# Mutating a minibinder against an Aquirufa protein-disulfide reductase

The target is a protein-disulfide reductase from Aquirufa, or possibly one domain of it: MKSIFLTGLLFISLTSFAKTGEGDGIEFFHGSFKQALAKAKKENKLIFFDAYTSWCGPCKVLKTKVFPDKELGEYMNAKFISIGVDMEAGEGPQLANMYPVEGYPTLMFMDASGKVKKKVLGLPRGGAKELLTVAKTVK

The starting design is a 65-residue minibinder: DDFYEFYEYYYYYFPSESFARRLARKKMKKDPKLKKEFYRLYRKAKEDPTPKNMYEFYKFVEKVR

The predicted pose of the binder on its target:
Amino acid sequence: MKSIFLTGLLFISLTSFAKTGEGDGIEFFHGSFKQALAKAKKENKLIFFDAYTSWCGPCKVLKTKVFPDKELGEYMNAKFISIGVDMEAGEGPQLANMYPVEGYPTLMFMDASGKVKKKVLGLPRGGAKELLTVAKTVK
Amino acid sequence: DDFYEFYEYYYYYFPSESFARRLARKKMKKDPKLKKEFYRLYRKAKEDPTPKNMYEFYKFVEKVR
């Protein structure tokens, strides 16, 4: 009795990582803050830091109504490594000590060393258009 | 929509506990009932983050700052 083992290679589709095409808006980096800084340095980009909490209502509006904007996303993705940090989870409490905030959301524009160049407190009244205008002032 | 409605009630941000506590420190030090109310409203907003509950905490902090 010779058992023929058919080694069926299961081709695991990479479809679970297809983030492109859904990303008309800002593309968020899914690593640590240290990794975001390293990526920003490598790519000669700035940092866009969304300091939020999971329970913050204005933070949810920002994510659903502002960050998906196509024109904002095109500019931000070209100029920034964007990272969202829950300031109450994971590395968030340590980052909250380094970058104290008055409230949520706080949107910070940083250089690749993590130096804050501009800060926006709260949901921009003019939505994505206002946030884009602000982002264009950051060098 | 939700973005417009939220502007009506809450100034488009929620204060951090540490910052709100610093703003109200002098009055809360003088009146322990204000300190109790601070944490009651903060906890209510955090546990049930409706625009109404968040606005109540914001209004309290503005009143006692």

The site consists mostly of target loops, around W55, from V101 to P105 and from G122 onward, beside a helix carrying G57, P58 and V61. Binder loop residues 12 to 16 make backbone hydrogen bonds to target L123, Y104 and E102, while binder K46 and P49 rest against target W55.

All structures and outcomes here are computed predictions, untested by experiment. Each mutant is made from the parent sequence, the best design so far, and its mutations carry forward only if it does better.

## The central loop and its neighbors

The first mutant is Y12->A/S16->F. Binder Y12 lies against target L123 and R125, while S16 hydrogen-bonds to the target backbone at V101 and E102. Grafting these mutations onto the parent sequence loosens its predicted grip. No reliable pose emerges, so the contacts cannot show why.

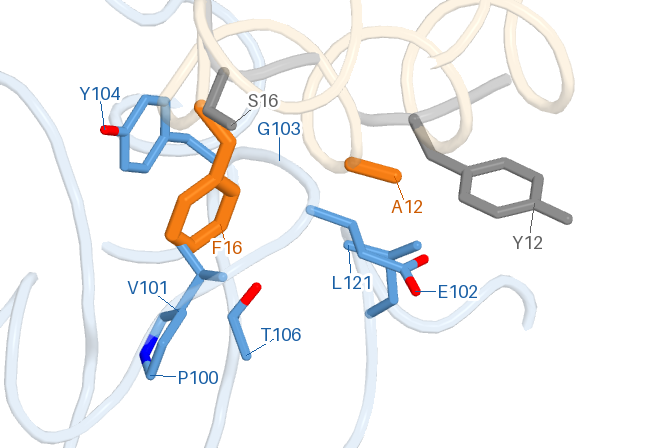
Y12->A/S16->F is overlaid on the parent's pose near target E102, Y104 and L121, with old side chains gray, new ones orange and target residues blue. The close-ups each come from a single predicted structure, whose polar contacts are dashed; the text goes by what most predictions agree on, which may be fewer bonds.

In F3->Y/P15->F/F19->D, binder F3 has no steady partner, P15 grazes target E102 and G103, and F19 leans on target E102. Compared with the parent sequence, the mutant is predicted to have reduced affinity. Its placement is uncertain, though an aspartate beside target E102 would plausibly be repelled.

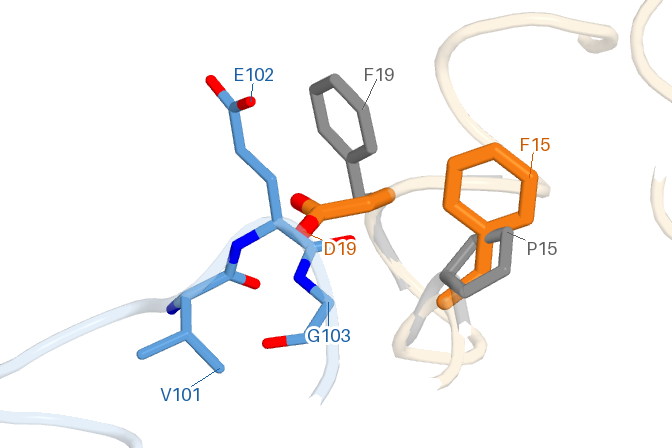
F19->D and P15->F are overlaid on the parent's pose beside target V101, E102 and G103.

Y12->N/F19->Y replaces the ring on target L123 and R125 and the ring on target E102. In the prediction, this binder outperforms the parent sequence and takes its place. N12 keeps the backbone pairing with target L123, adds a side-chain hydrogen bond to that backbone and touches G122. Y19 stays on target E102. A smaller polar residue may fit position 12 better, although either mutation could be responsible.

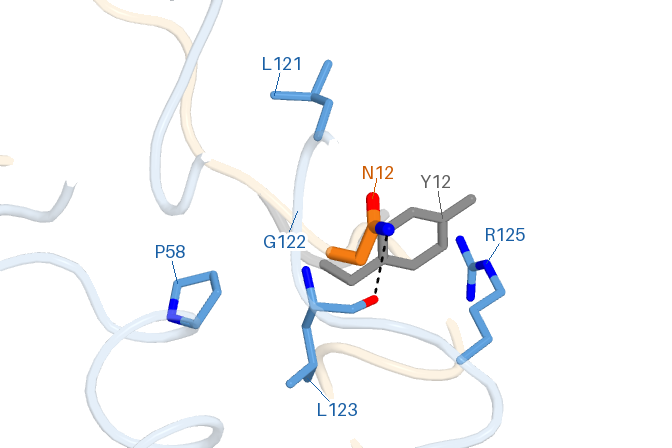
Y12->N is shown with target G122, L123 and R125.

F3->Y/N12->S/M54->Q changes the unengaged F3, the new asparagine on target L123, and M54, which touches target P58. Where these mutations are made, predicted affinity climbs sharply, and all three carry forward. Q54 hydrogen-bonds to the target backbone at W55 and G57, S12 keeps the pairing with target L123, and Y3 brushes target V61. Unchanged binder Y4 also gains contact with target V66 and hydrogen bonds to the backbone of P124 and G127. Satisfying exposed backbone groups may explain part of the gain.

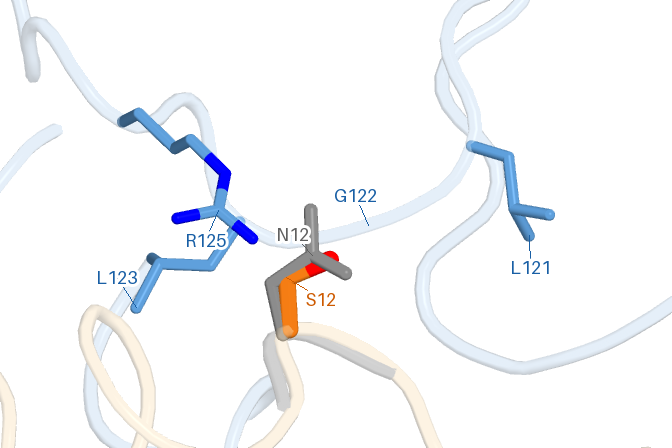
N12->S appears beside target G122, L123 and R125.

## The acidic residues E88 and E102 of the target

In Y19->D/Y42->H/K46->N, binder Y19 starts on target E102 and Y42 skims target W55 and E88. K46 lies along that tryptophan and forms a salt bridge with target E88. With the parent sequence as the baseline, the mutations greatly lower predicted affinity. The mutant has no dependable pose, perhaps because it gives up an attraction to one glutamate while setting an acid against the other.

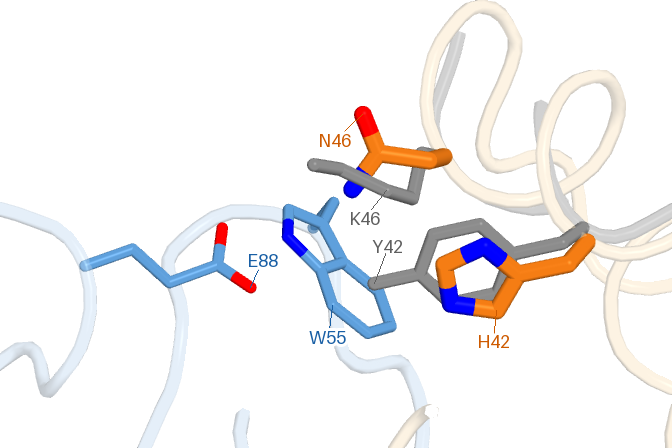
K46->N and Y42->H are shown with target W55 and E88.

S12->P/Y19->E/K27->Y alters the serine on target G122 and L123, the tyrosine on target E102 and a lysine with no lasting contact. Adding these to the parent sequence weakens its modelled hold. P12 retains the backbone bond, but E19 brings negative charge close to target E102, a likely penalty. Binder Y4 also loses target V66, L123 and P124.

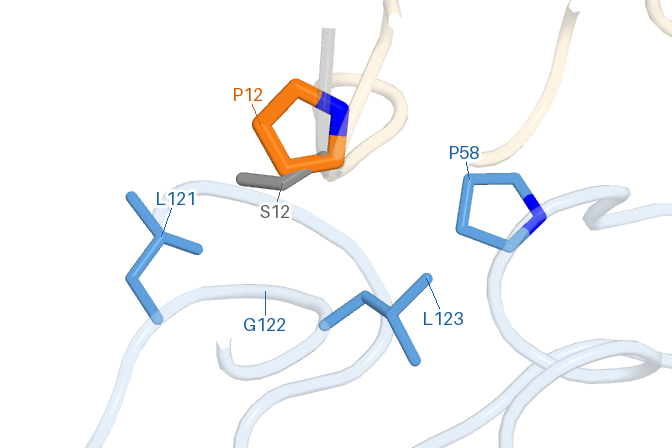
S12->P is shown among target P58, G122 and L123.

F14->Y/S16->Y/Y19->D involves F14, which touches target W55 and pairs with the backbone of Y104, along with S16 and Y19, which both meet target E102. The set is predicted to reduce affinity severely, and no trustworthy pose is found. Charge repulsion is again plausible, as is crowding of the loop by larger side chains.

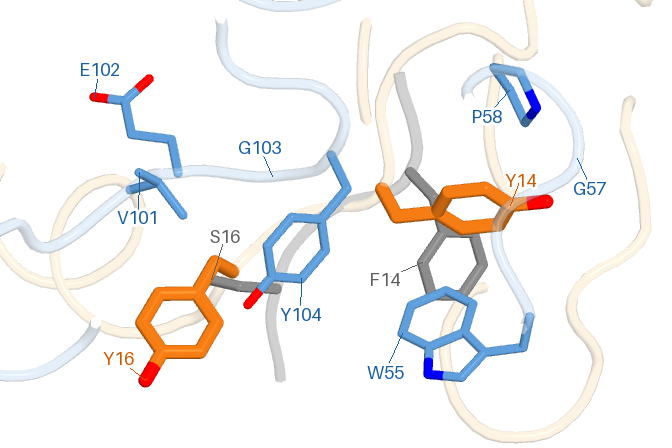
F14->Y and S16->Y appear with target W55, P58, E102 and Y104.

## The target surface around W55 and P58

F6->Y/F14->I/S18->R changes the ring on target W55 and two residues without steady contacts. As modelled, the binder outperforms the parent sequence and becomes the new parent. I14 touches target W55 and P58 while keeping its backbone bond, Y6 settles on target G57, P58 and V61, and R18 hydrogen-bonds to target N97. Binder Y3 gains target K65 as Y4 leaves target V61, K65 and V66. Each mutation adds contact, so the benefit may be shared.

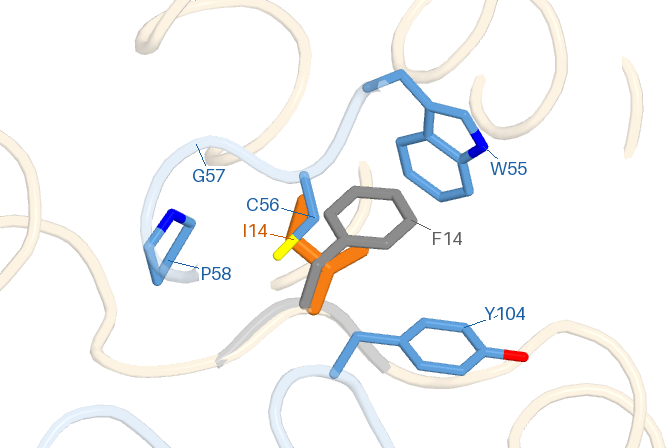
F14->I is shown against target W55, P58 and Y104.

E8->F/I14->F/R18->K replaces a glutamate grazing target R125, the isoleucine on target W55 and P58, and the arginine bonded to target N97. With these changes, computed affinity slips. F8 rests on target R125, but F14 misses target P58 and K18 finds no stable partner. Those losses seem to outweigh the added contact.

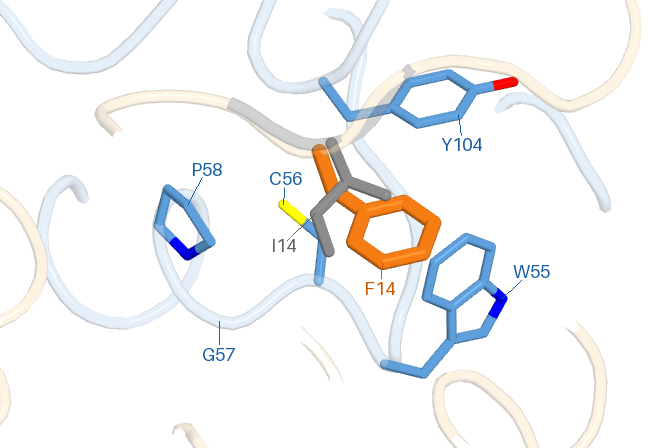
I14->F is shown against target W55, P58 and Y104.

I14->L/K46->V/Q54->M changes three residues that meet target W55, the last through its backbone. Relative to the parent sequence, expected affinity falls steeply. L14 touches target C56 in place of W55 and P58, V46 keeps the tryptophan but has no salt bridge, and M54 makes no steady contact. Hydrophobic character alone apparently cannot replace the earlier shape and polar bonds.

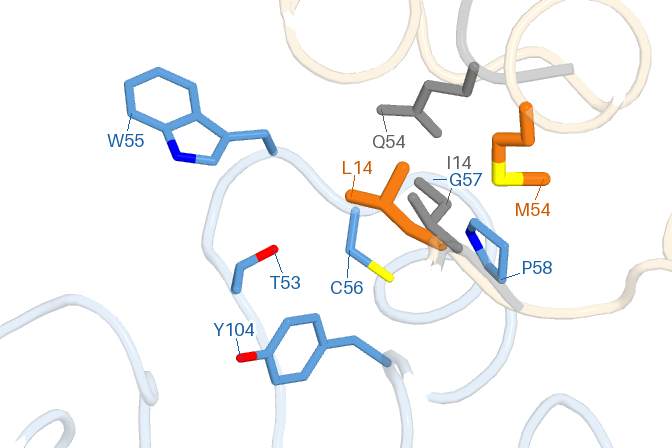
I14->L and Q54->M appear with target W55, C56, G57 and P58.

In D1->S/I14->P/A45->Y, binder D1 has no regular partner, I14 sits on target W55 and P58, and A45 just reaches that tryptophan. Grafting them in greatly loosens the predicted grip. P14 keeps its neighbors and Y45 hydrogen-bonds to the backbone of target W55, yet the pose shifts and S12 loses its backbone pairing with target L123. Local gains may come at the cost of the whole loop's alignment.

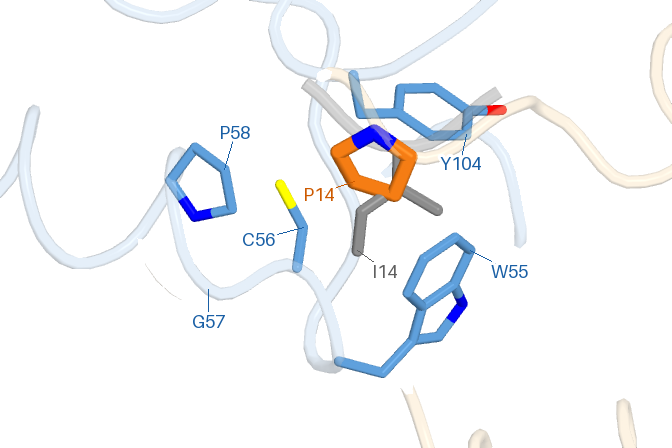
I14->P is shown beside target W55, P58 and Y104.

## The binder's first helix and the loop beyond it

Y6->I/P15->K/R18->F replaces the tyrosine on target G57, P58 and V61, the proline skimming target E102 and G103, and the arginine on target N97. The combination is predicted to reduce affinity greatly. K15 remains marginal, and neither I6 nor F18 holds a contact. Isoleucine probably lacks the ring's reach, and a phenylalanine side chain cannot supply arginine's hydrogen bond.

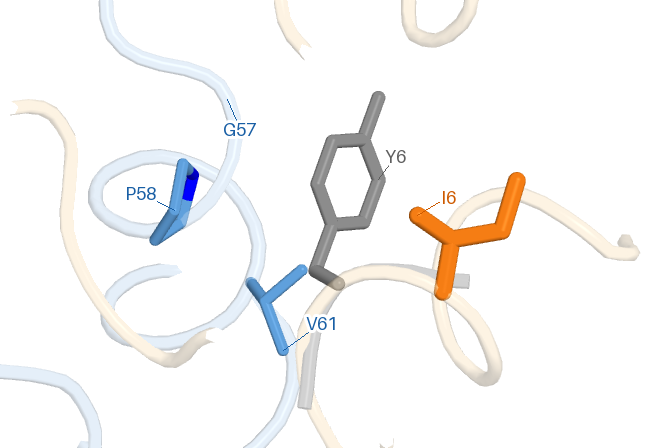
Y6->I is shown with target G57, P58 and V61.

Y7->V/R18->W/P49->L changes residues that meet target L123, N97 and W55, respectively. The modelled binder falls far short of the parent sequence. V7 touches target P58 and L123, L49 stays on target W55, and W18 trades target N97 for P100 and V101, while Y3 loses target K65. These contacts do not readily explain so large a drop.

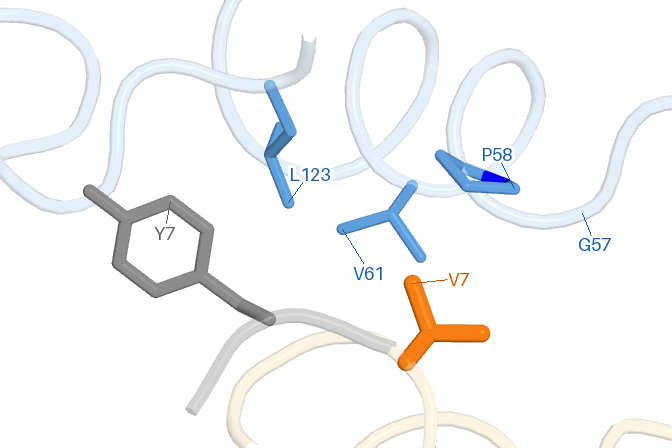
Y7->V appears near target P58, V61 and L123, with the parent overlaid on the mutant's pose.

In S12->I/P15->R/P49->K, the serine pairs with target L123, P15 lightly meets target E102 and G103, and P49 rests on target W55. Once these mutations are made, predicted affinity drops sharply, with no reliable pose. Removing both prolines may leave the binder's loops too flexible, and isoleucine may fit position 12 poorly.

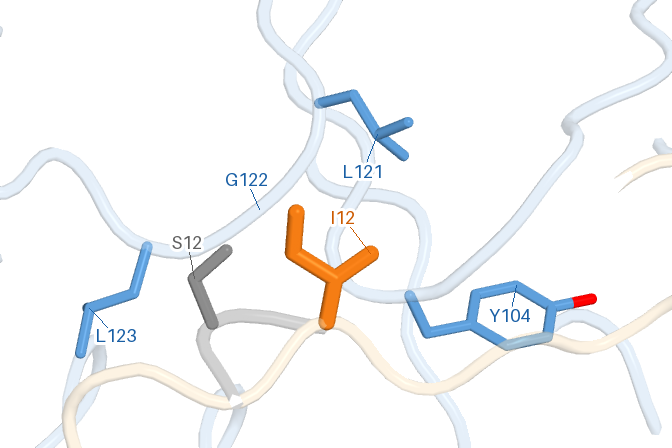
S12->I is shown with target Y104, L121, G122 and L123.

## The flanks at target E88 and L121 to L123

D1->S/Y6->H/K46->H alters the free N-terminal residue, the tyrosine on the target's P58 helix and the lysine bridging to target E88. Against the parent baseline, this lowers computed affinity. H46 touches and hydrogen-bonds to target W55, but the salt bridge is gone and H6 disengages. The new bond probably does not repay those losses.

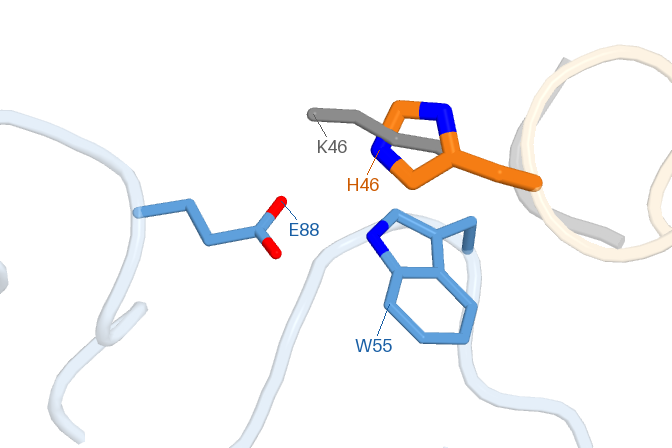
K46->H appears beside target W55 and E88.

S12->Y/Y19->F restores the starting residues at positions touching target L123 and E102. Putting them back loosens the predicted grip. Y12 keeps the backbone bond but lies on target G122 and R125 rather than L123, and F19 still meets target E102. This fits a preference for a small polar residue at 12, tyrosine at 19, or both.

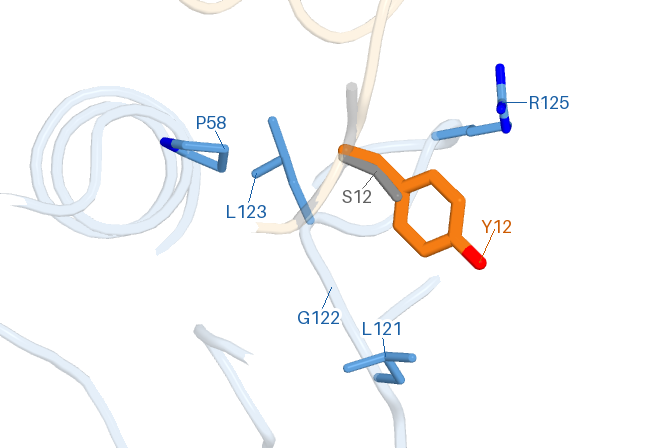
S12->Y is shown with target G122, L123 and R125.

Y13->L/S16->I/K46->P replaces the tyrosine on target L121, the serine bonded to target V101 and E102, and the lysine on target W55 and E88. Affinity is predicted to fall far below that of the parent sequence, and the pose is unresolved. Proline cannot form the salt bridge and may distort the binder's third helix, though the loop mutations could also contribute.

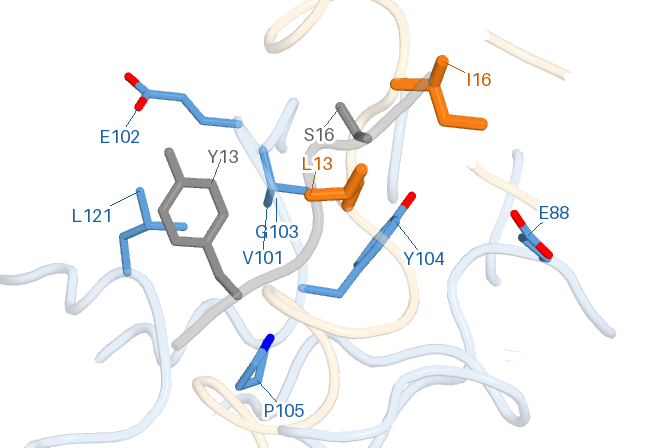
S16->I and Y13->L are overlaid on the parent's pose near target V101, E102, Y104 and L121.

Y6->I/Y7->E/S16->F changes the tyrosines on target P58 and L123 and the serine bonded to target V101. This binder is expected to underperform the parent sequence. I6 and E7 lose contact, while binder Y9 takes up target G57, P58 and V61. F16 keeps the backbone pairing with target E102 and touches V101 without hydrogen-bonding to it. The substitute packing appears to compensate only in part.

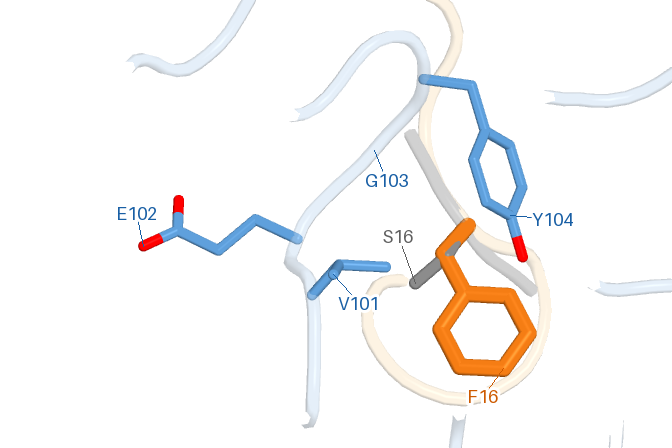
S16->F appears with target V101, E102, G103 and Y104.

Y3->H/Y13->D/Y42->R removes three tyrosines: Y3 on target V61, K65 and L123, Y13 on target L121, and Y42, which now touches target W55 and hydrogen-bonds to E88. Taking the parent sequence as the baseline, predicted affinity is much lower. H3 disengages, D13 puts a charge against nonpolar target L121, and R42 gains a salt bridge to target E88 but leaves W55. Lost aromatic packing likely outweighs the new charge pair.

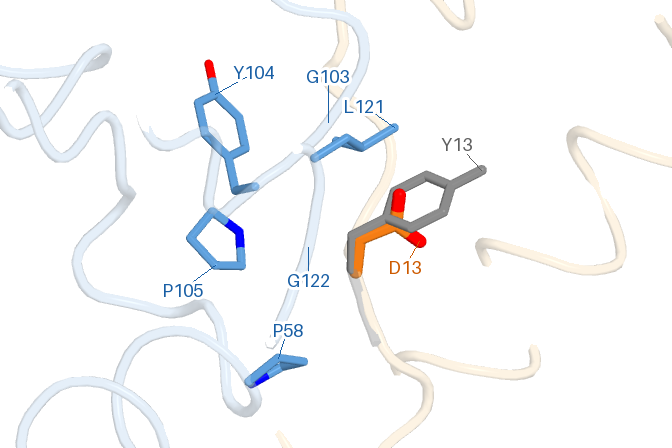
Y13->D is shown among target G103, Y104, P105 and L121.

## What the target wants from a binder

The best design carries F3->Y/F6->Y/Y12->S/F14->I/S18->R/F19->Y/M54->Q, has a confidently modelled interface and is predicted to bind far better than the start.

Its sequence is: DDYYEYYEYYYSYIPSERYARRLARKKMKKDPKLKKEFYRLYRKAKEDPTPKNQYEFYKFVEKVR

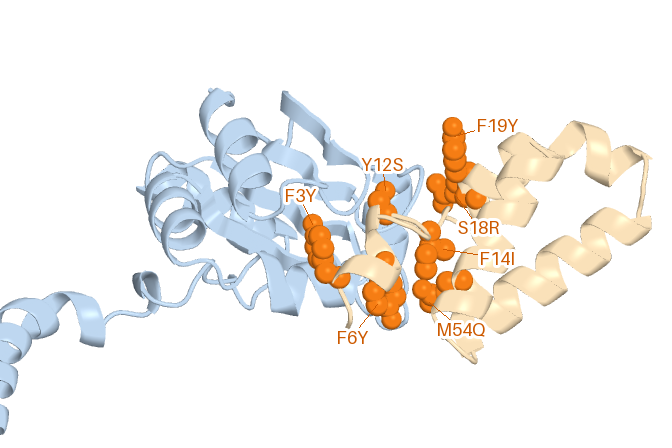
The final complex is shown with the target pale blue, the binder pale orange and side chains that differ from the start as orange spheres.

Because mutations always come in groups here, preferences at single positions are inferences. The predictions favor a binder loop that pairs its backbone with target L123, Y104 and E102, using small polar residues at 12 and 16, tyrosine at 13, and isoleucine at 14 to span target W55 and P58.

Around that loop, they favor tyrosines at binder positions 3, 6 and 7 to cover the target's P58 helix and L123. Binder Y42, K46 and P49 surround target W55, and Q54 bonds to its backbone. At the edges, K46 pairs with target E88, R18 reaches target N97 and Y19 rests on target E102.

The predictions disfavor an acid at binder position 19, bulky residues at 12 or 16, and replacement of the interface tyrosines. They also argue against giving up the polar bonds at 18, 46 and 54 for hydrophobic side chains.